Scientist: This site on a YlxR family protein from Arthrobacter mixes nonpolar side chains with acidic and basic ones, spread over helices, strands and loops. How does a nanobody cover the greasy parts without stranding a charge or a polar group away from water?

The target sequence is: MRTCVGCRKRDDQAVLLRLVRDNPDGSNAVVIDDRRRLSGRGAWLHPTPACLEQALKRGAFNRAFRGQVDSREVEDRLHTLKEASLRSHPKETVPPESGSEN

The starting nanobody is: QVQLQESGGGLEQPGGSLRLSCATSGVILEISTVGWYRQAPGKQRELVATFGPFGTTNYADFVEGRFTISRDNAKNTVYLQMNGLRPEDTAVYYCHAVVFDFDGTGRDSYWGQGTQVTVSS

Here is the predicted structure of the unmutated complex.
């Protein structure tokens, strides 16, 4: 069990993204450790735009990695997942039986 | 509606191989975590392997490199290739999916009905 830095709820690490600071050239980039083999301090995040937005708003990555970090790679990759979700489920949150209320 | 249907179980000899399939519907595999658990008689259900977003994989220690999880997004199917089978791998193998709501923080999990794997001499 690990805590999501976005929503602060615990979940199984099998469903969370592990994020690490991987900056061998001093770039301070945060990357997704998708094979769980990178060394160093890790942070954990649900793979959702909602948890990413909460983490960014709260400065959670800077706090978890003890410094200013570049999260753009994580942001771009989760945007790609959001695009795939939208193609499959456009208007996914509203049940159709009440959605056309005039 | 999410549905998970396992197949590919059966009887095999020690050292043999099997390939399990989990056909999914109602699951967007690119953003879900889909994997395999197993339960032997009298034992607790235990994780075998998972395949998550961005190709994140996780294996239980007892797998020892013998099993490989993979995903075919076009067929909505997750596979478990099982090599080097041992009698202790005998169990019912269950497909499991964790699905997130991208507009909120909703989280649901789903189980298949299981497929029997039996490894004997």
């Amino acid at each position: 069990m690990r805590t999501c830095v976005g929503c602060r709820k615990r979940d199984d690490q099998a469903v969370l993204l592990r994020l690490v600071r991987d900056n061998p050239d001093g770039s301070n980039a945060v990357v997704i450790d998708d094979r769980r083999r990178l060394s160093g301090r890790g942070a954990w995040l649900h793979p959702t735009p909602a948890c990413l937005e909460q983490a960014l708003k709260r400065g959670a990555f800077n706090r978890a990695f003890r410094g200013q970090v570049d999260s753009r790679e994580v942001e771009d990759r989760l945007h790609t997942l959001k695009e795939a979700s939208l193609r499959s489920h456009p208007k996914e949150t509203v049940p159709p039986e009440s959605g056309s209320e005039n | 509606q999410v549905q998970l249907q396992e197949s590919g179980g059966g009887l095999e000899q020690p050292g043999g191989s099997l390939r399990l399939s989990c056909a999914t519907s109602g699951v967007i595999l690119e953003i879900s975590t889909v994997g395999w658990y197993r339960q032997a008689p009298g034992k607790q259900r235990e994780l075998v392997a998972t395949f998550g977003p961005f190709g994140t994989t996780n294996y239980a220690d007892f797998v020892e490199g013998r099993f490989t999880i993979s995903r075919d997004n076009a067929k909505n199917t997750v596979y478990l290739q099982m090599n080097g089978l041992r009698p202790e791998d005998t169990a019912v193998y269950y497909c499991h999916a964790v699905v997130f709501d991208f507009d909120g923080t909703g989280r649901d999990s789903y189980w298949g009905q299981g497929t029997q794997v039996t490894v004997s001499s």

Colleague: We can look at it one change at a time, comparing each variant with the current lead, which is initially the starting design. The structures are computed, and every effect on binding reflects a calculated assessment of the interface rather than an experiment. Numbering runs sequentially along each chain, without an antibody scheme.

Scientist: Take R to T at position 107, in the binder's CDR3. What happens?

Colleague: It scores below the starting design. R107 lies against the target's D11 and forms a salt bridge with it. Threonine is short and neutral, so it cannot replace that pairing, and the variant has no reliably predicted binding arrangement.

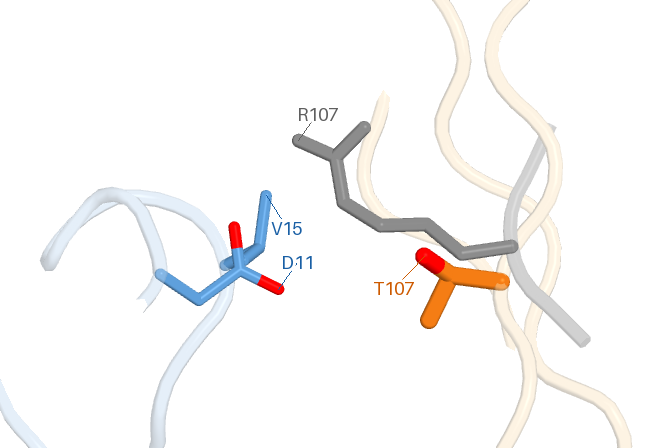
R to T at binder position 107, with the old side chain in gray, the new one in orange, and target residues D11 and V15 in blue. Dashes in these pictures mark polar contacts in a single prediction; the discussion ignores those that don't recur across predictions.

Scientist: What about T to I at position 56, in CDR2?

Colleague: Predicted affinity increases, and this becomes the current lead. Threonine touches the target's R36, whereas isoleucine rests against D34, and the binder's P53 gains contact with the target's L81. Replacing a hydroxyl with hydrocarbon may help the loop settle against the nonpolar surface nearby.

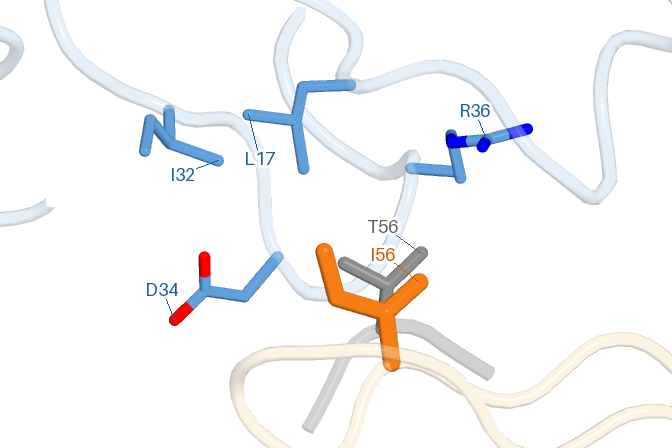
T to I at position 56, with target residues L17, I32, D34 and R36.

Scientist: And T to S at position 33, in CDR1?

Colleague: That is a poorer predicted binder than the current lead. Both residues touch the target's V15, so the contacts alone don't explain it. Serine lacks threonine's methyl group and may cover the valine less completely.

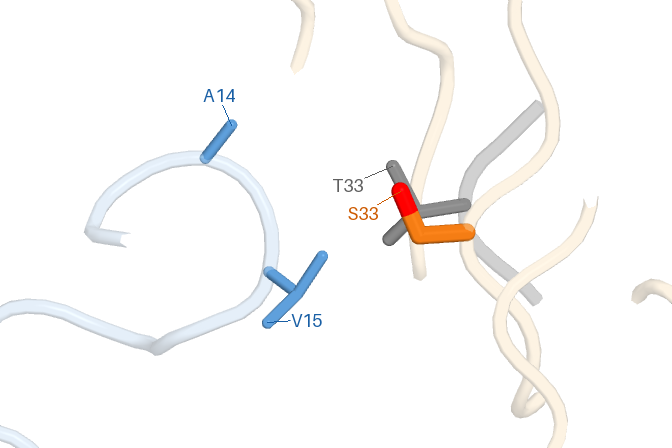
T to S at position 33, with target residues A14 and V15.

Scientist: How does F to P at position 54, in CDR2, fare?

Colleague: It scores far below the current lead. Phenylalanine reaches the target's L17, I32, R77, L78 and L81, while proline retains only R77 and L81. Proline also constrains the backbone, here directly after the binder's P53, so a distorted loop may matter more than the shorter reach.

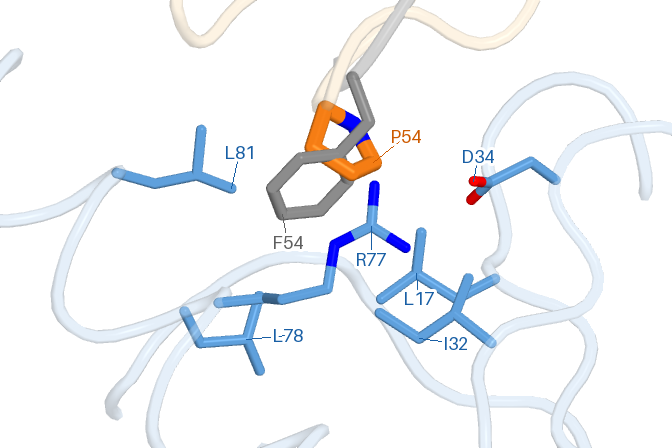
F to P at position 54, with target residues L17, I32, R77, L78 and L81.

Scientist: Suppose the change is I to Y at position 56.

Colleague: Predicted affinity decreases. Tyrosine keeps the contact with the target's D34 and adds R35 and R36, and a salt bridge appears between the binder's D103 and the target's K91. Those gains don't account for the result; perhaps the large ring fits this charged loop less comfortably than isoleucine does.

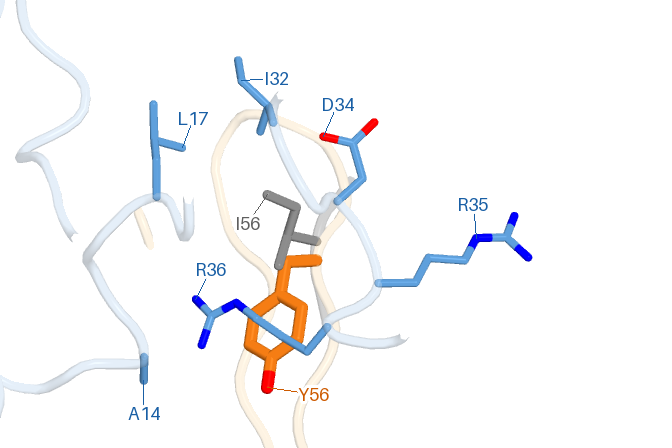
I to Y at position 56, with target residues D34, R35 and R36.

Scientist: What does R to W at position 107 do?

Colleague: It makes a much poorer predicted binder, with no dependable placement on the target. Tryptophan is large but cannot form arginine's salt bridge to the target's D11. Together with the threonine result, this suggests that the charge matters and bulk is no substitute.

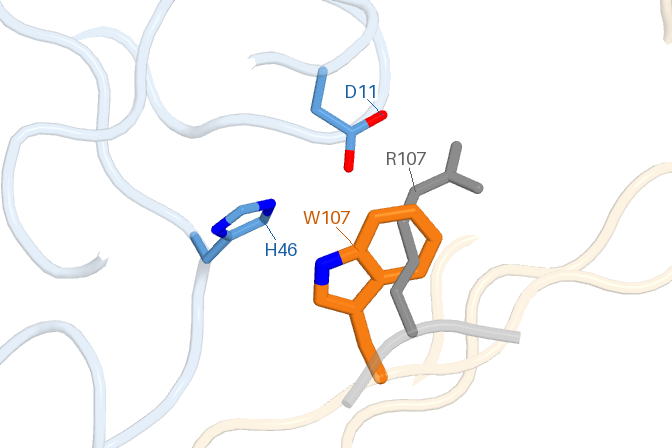
R to W at position 107, with target residues D11 and H46.

Scientist: And F to Y at position 54, which adds just a hydroxyl?

Colleague: Predicted affinity decreases sharply, and how the variant would dock is uncertain. Phenylalanine sits among the target's L17, I32, L78 and L81. A hydroxyl there might clash, or give up water without finding a hydrogen-bond partner.

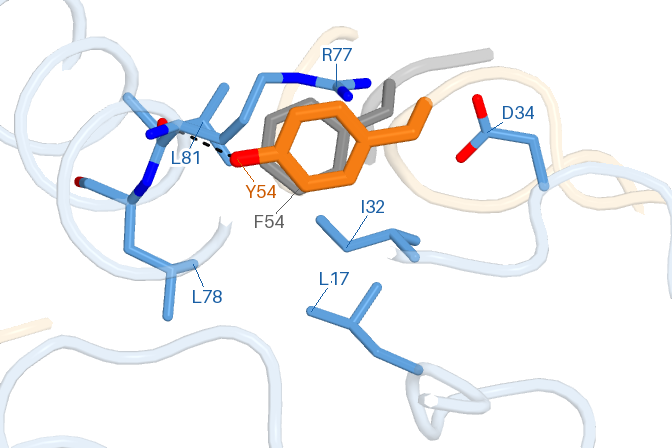
F to Y at position 54, with target residues L17, I32, L78 and L81.

Scientist: What about P to D at position 53, also in CDR2?

Colleague: This scores well below the current lead, and no trustworthy complex emerges. The binder's proline nestles against the target's P47 and L81. Aspartate would bring a charge to those nonpolar neighbours and remove proline's backbone restraint, and either could be responsible.

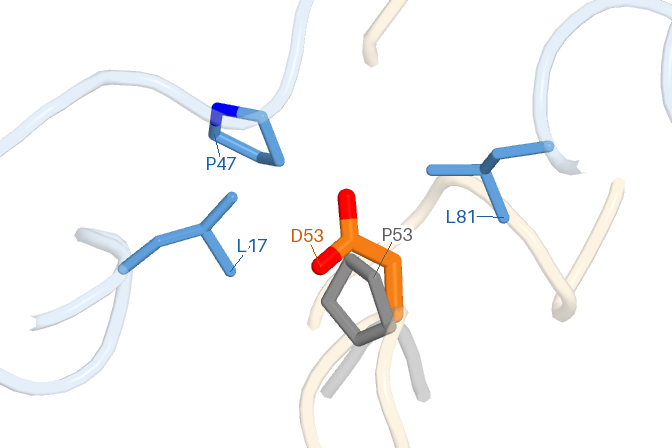
P to D at position 53, laid onto the earlier design's pose, with target residues L17, P47 and L81.

Scientist: How about F to L at position 54?

Colleague: It is a better predicted binder and becomes the current lead, keeping I56 as well. Leucine touches the target's R77 and L81 but gives up L17, I32 and L78. Proline has those same partners, so their identity cannot explain the gain. Leucine may fit more easily than an aromatic ring while leaving the backbone freer than proline does.

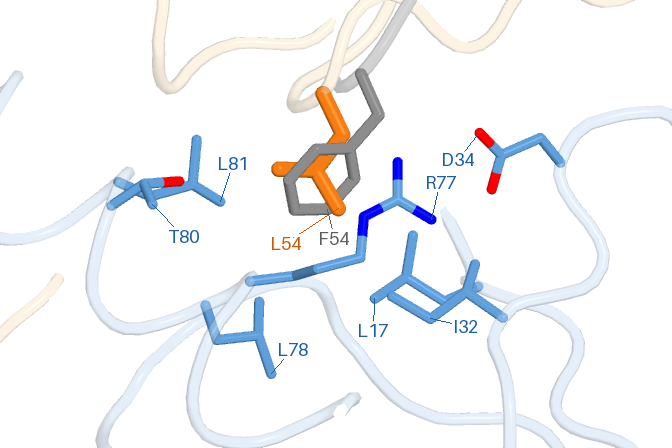
F to L at position 54, with target residues L17, I32, R77, L78 and L81.

Scientist: And the same swap in CDR3, F to L at position 102?

Colleague: Here predicted affinity decreases. In the current lead, F102 lies against the target's S85, while leucine meets K82 instead. The binder's I28, I31 and T105 also lose their contacts with the target's S88, S85 and C7, respectively. The ring may help hold both CDR1 and CDR3 in place.

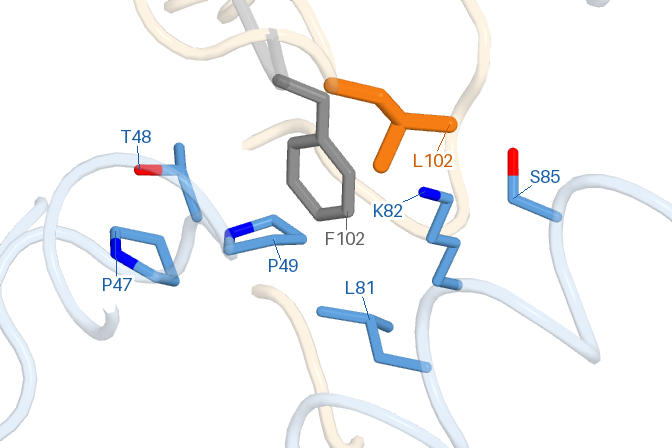
F to L at position 102, with target residues L81, K82 and S85.

Scientist: What comes of T to I at position 105, in CDR3?

Colleague: It scores about level with the current lead, so threonine stays. Both side chains touch the target's C7, and isoleucine also reaches A50. The extra nonpolar contact apparently adds little.

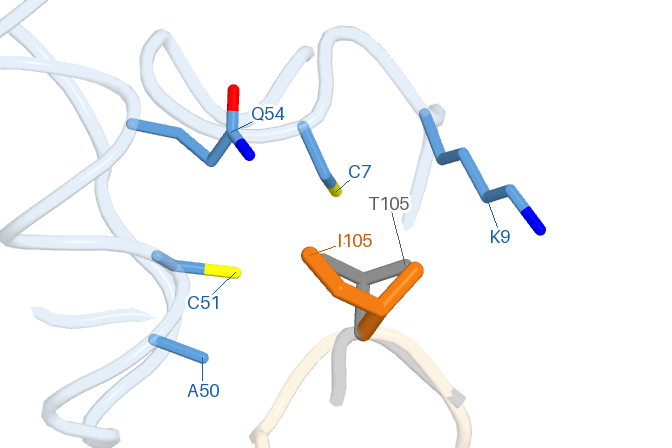
T to I at position 105, with target residues C7 and A50.

Scientist: And the reverse in CDR1, I to T at position 31?

Colleague: Predicted affinity is essentially unchanged, and isoleucine is kept. Threonine preserves the contacts with the target's L81 and S85. Both residues branch at the beta carbon, and that compact shape may be enough beside this helix.

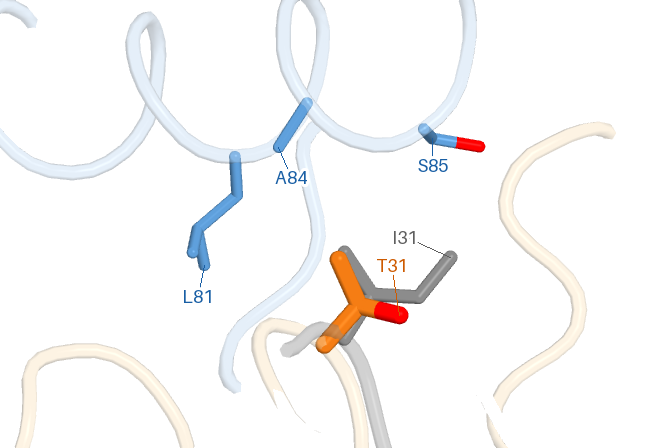
I to T at position 31, with target residues L81, A84 and S85.

Scientist: How does I to R at position 56 compare?

Colleague: It is a far poorer predicted binder. Arginine still touches the target's D34, but it also comes against R36, putting positive charges close together. The nanobody shifts, and its I28, I31 and T105 lose contact with the target's S88, S85 and C7. Repulsion plausibly outweighs any attraction to the aspartate.

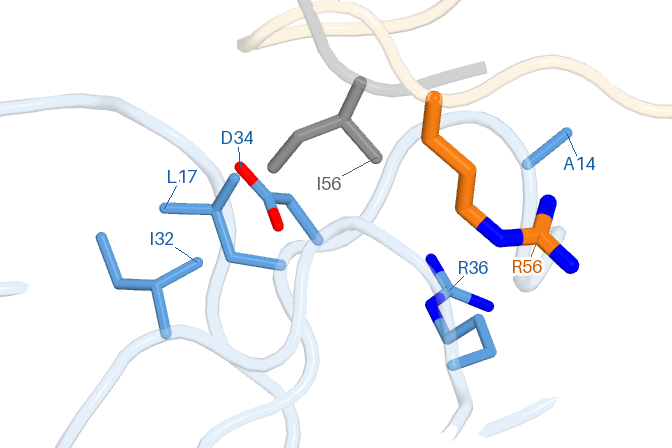
I to R at position 56, with target residues D34 and R36.

Scientist: What about N to T at position 58, in CDR2?

Colleague: The variant scores about the same as the current lead and is not carried forward. Asparagine only grazes the target's A14 and R36, as does threonine. Exchanging small, neutral polar residues at this fringe seems to matter little.

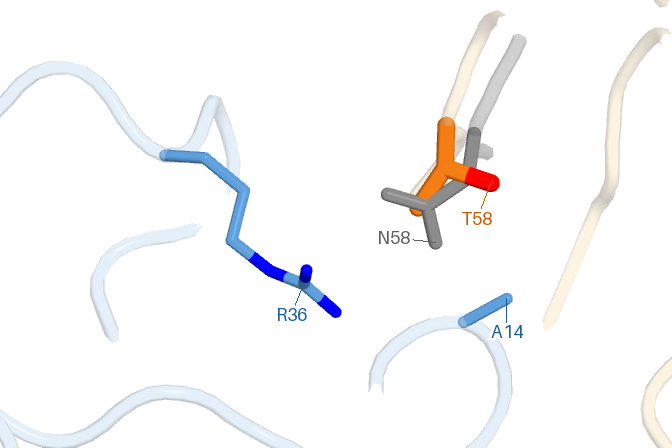
N to T at position 58, with target residues A14 and R36.

Scientist: And L to I at position 54?

Colleague: Predicted affinity decreases steeply. Isoleucine keeps the target's R77 and L81 and adds L17, while the binder's framework residue L47 gains contact with the target's A14. The contacts offer no explanation. Isoleucine branches closer to the backbone than leucine or phenylalanine, which may strain the loop despite its hydrophobicity.

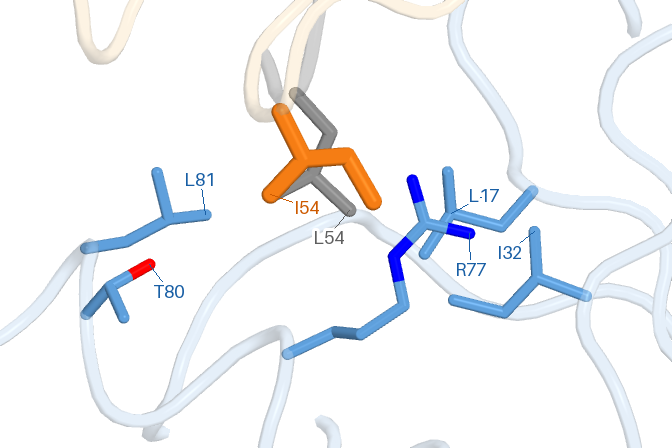
L to I at position 54, with target residues L17, R77 and L81.

Scientist: What is the result of I to Y at position 31?

Colleague: It scores below the current lead. Tyrosine retains the target's L81 and S85 and extends to P49. Since the smaller threonine is tolerated despite its hydroxyl, the ring's bulk is a likelier problem than polarity.

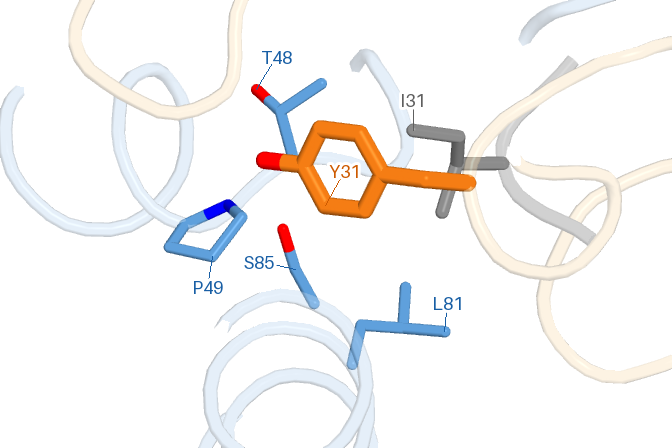
I to Y at position 31, with target residues P49, L81 and S85.

Scientist: Consider N to D at position 58.

Colleague: That gives a much poorer predicted binder. Asparagine's light touch on the target's A14 and R36 disappears, and aspartate finds no stable partner. The nanobody repositions: its T33 meets the target's A14 and hydrogen-bonds to that backbone, and its L54 reaches the target's I32. However, the binder's I28, I31 and P53 lose S88, S85 and L81 on the target helix. Because neutral threonine is tolerated, the new charge is the likely cause.

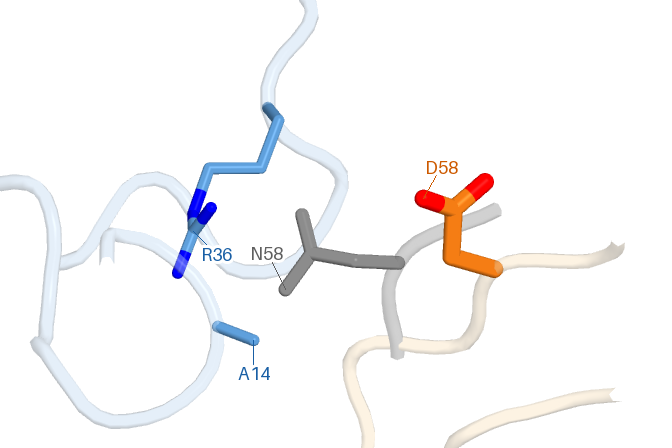
N to D at position 58, with target residues A14 and R36.

Scientist: What about F to L at position 100, in CDR3?

Colleague: It scores far below the current lead. Phenylalanine lies against the target's P47 and T48, and leucine keeps both while adding H46, so lost partners are not the reason. A flat aromatic face often sits well against a proline ring, and leucine may be unable to match that fit.

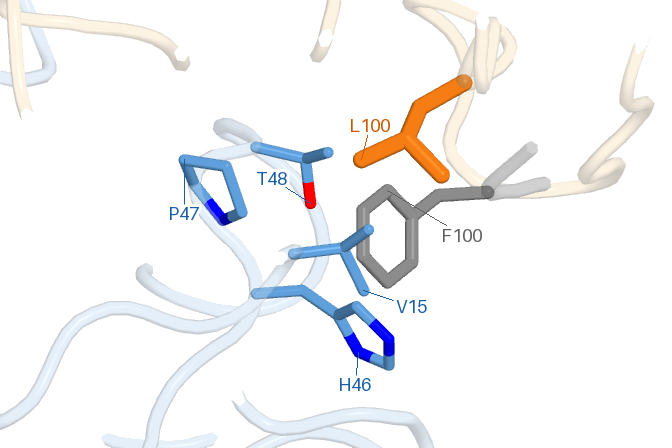
F to L at position 100, with target residues H46, P47 and T48.

Scientist: And I to M at position 28, in CDR1?

Colleague: Predicted affinity holds about steady, so isoleucine remains. It touches the target's S88, and the longer methionine also reaches H89. This polar end of the helix may offer little reward for more nonpolar surface.

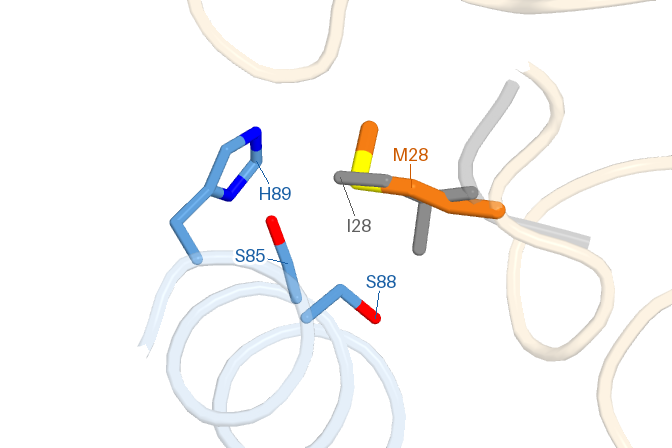
I to M at position 28, with target residues S88 and H89.

Scientist: Which design is best overall?

Colleague: The one carrying T to I at position 56 and F to L at position 54. It scores far above the starting design, although confidence in its modelled interface is only moderate.

Its sequence is: QVQLQESGGGLEQPGGSLRLSCATSGVILEISTVGWYRQAPGKQRELVATFGPLGITNYADFVEGRFTISRDNAKNTVYLQMNGLRPEDTAVYYCHAVVFDFDGTGRDSYWGQGTQVTVSS

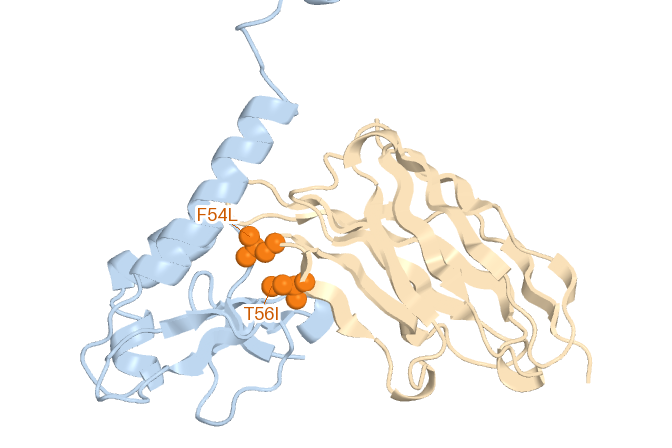
The whole final complex, with the target in pale blue, the binder in pale orange, and the side chains that differ from the start as orange spheres.

Scientist: So what does this target want from a binder?

Colleague: The predictions favor closely fitted nonpolar side chains supported by a well-placed charge. In CDR2, that means P53 against the target's P47 and L81, leucine at 54 against R77 and L81, and isoleucine at 56 beside D34. In CDR3, they favor aromatic rings at 100, against the target's P47 and T48, and at 102, against S85, along with arginine at 107 to pair with D11. In CDR1, they favor threonine over serine at 33, beside the target's V15, and a compact branched residue at 31. Binder positions 28 and 105 tolerate the alternatives tried, and 58 accepts either asparagine or threonine.

The changes to avoid, by these predictions, are proline, tyrosine or isoleucine at binder position 54, tyrosine at 31 or 56, aspartate at 53 or 58, and a positive charge at 56 beside the target's R36. Giving up either CDR3 ring or R107 is also disfavored. Extra contacts alone do not reliably raise predicted affinity here, so each side chain is best chosen for how its shape and charge suit its neighbours.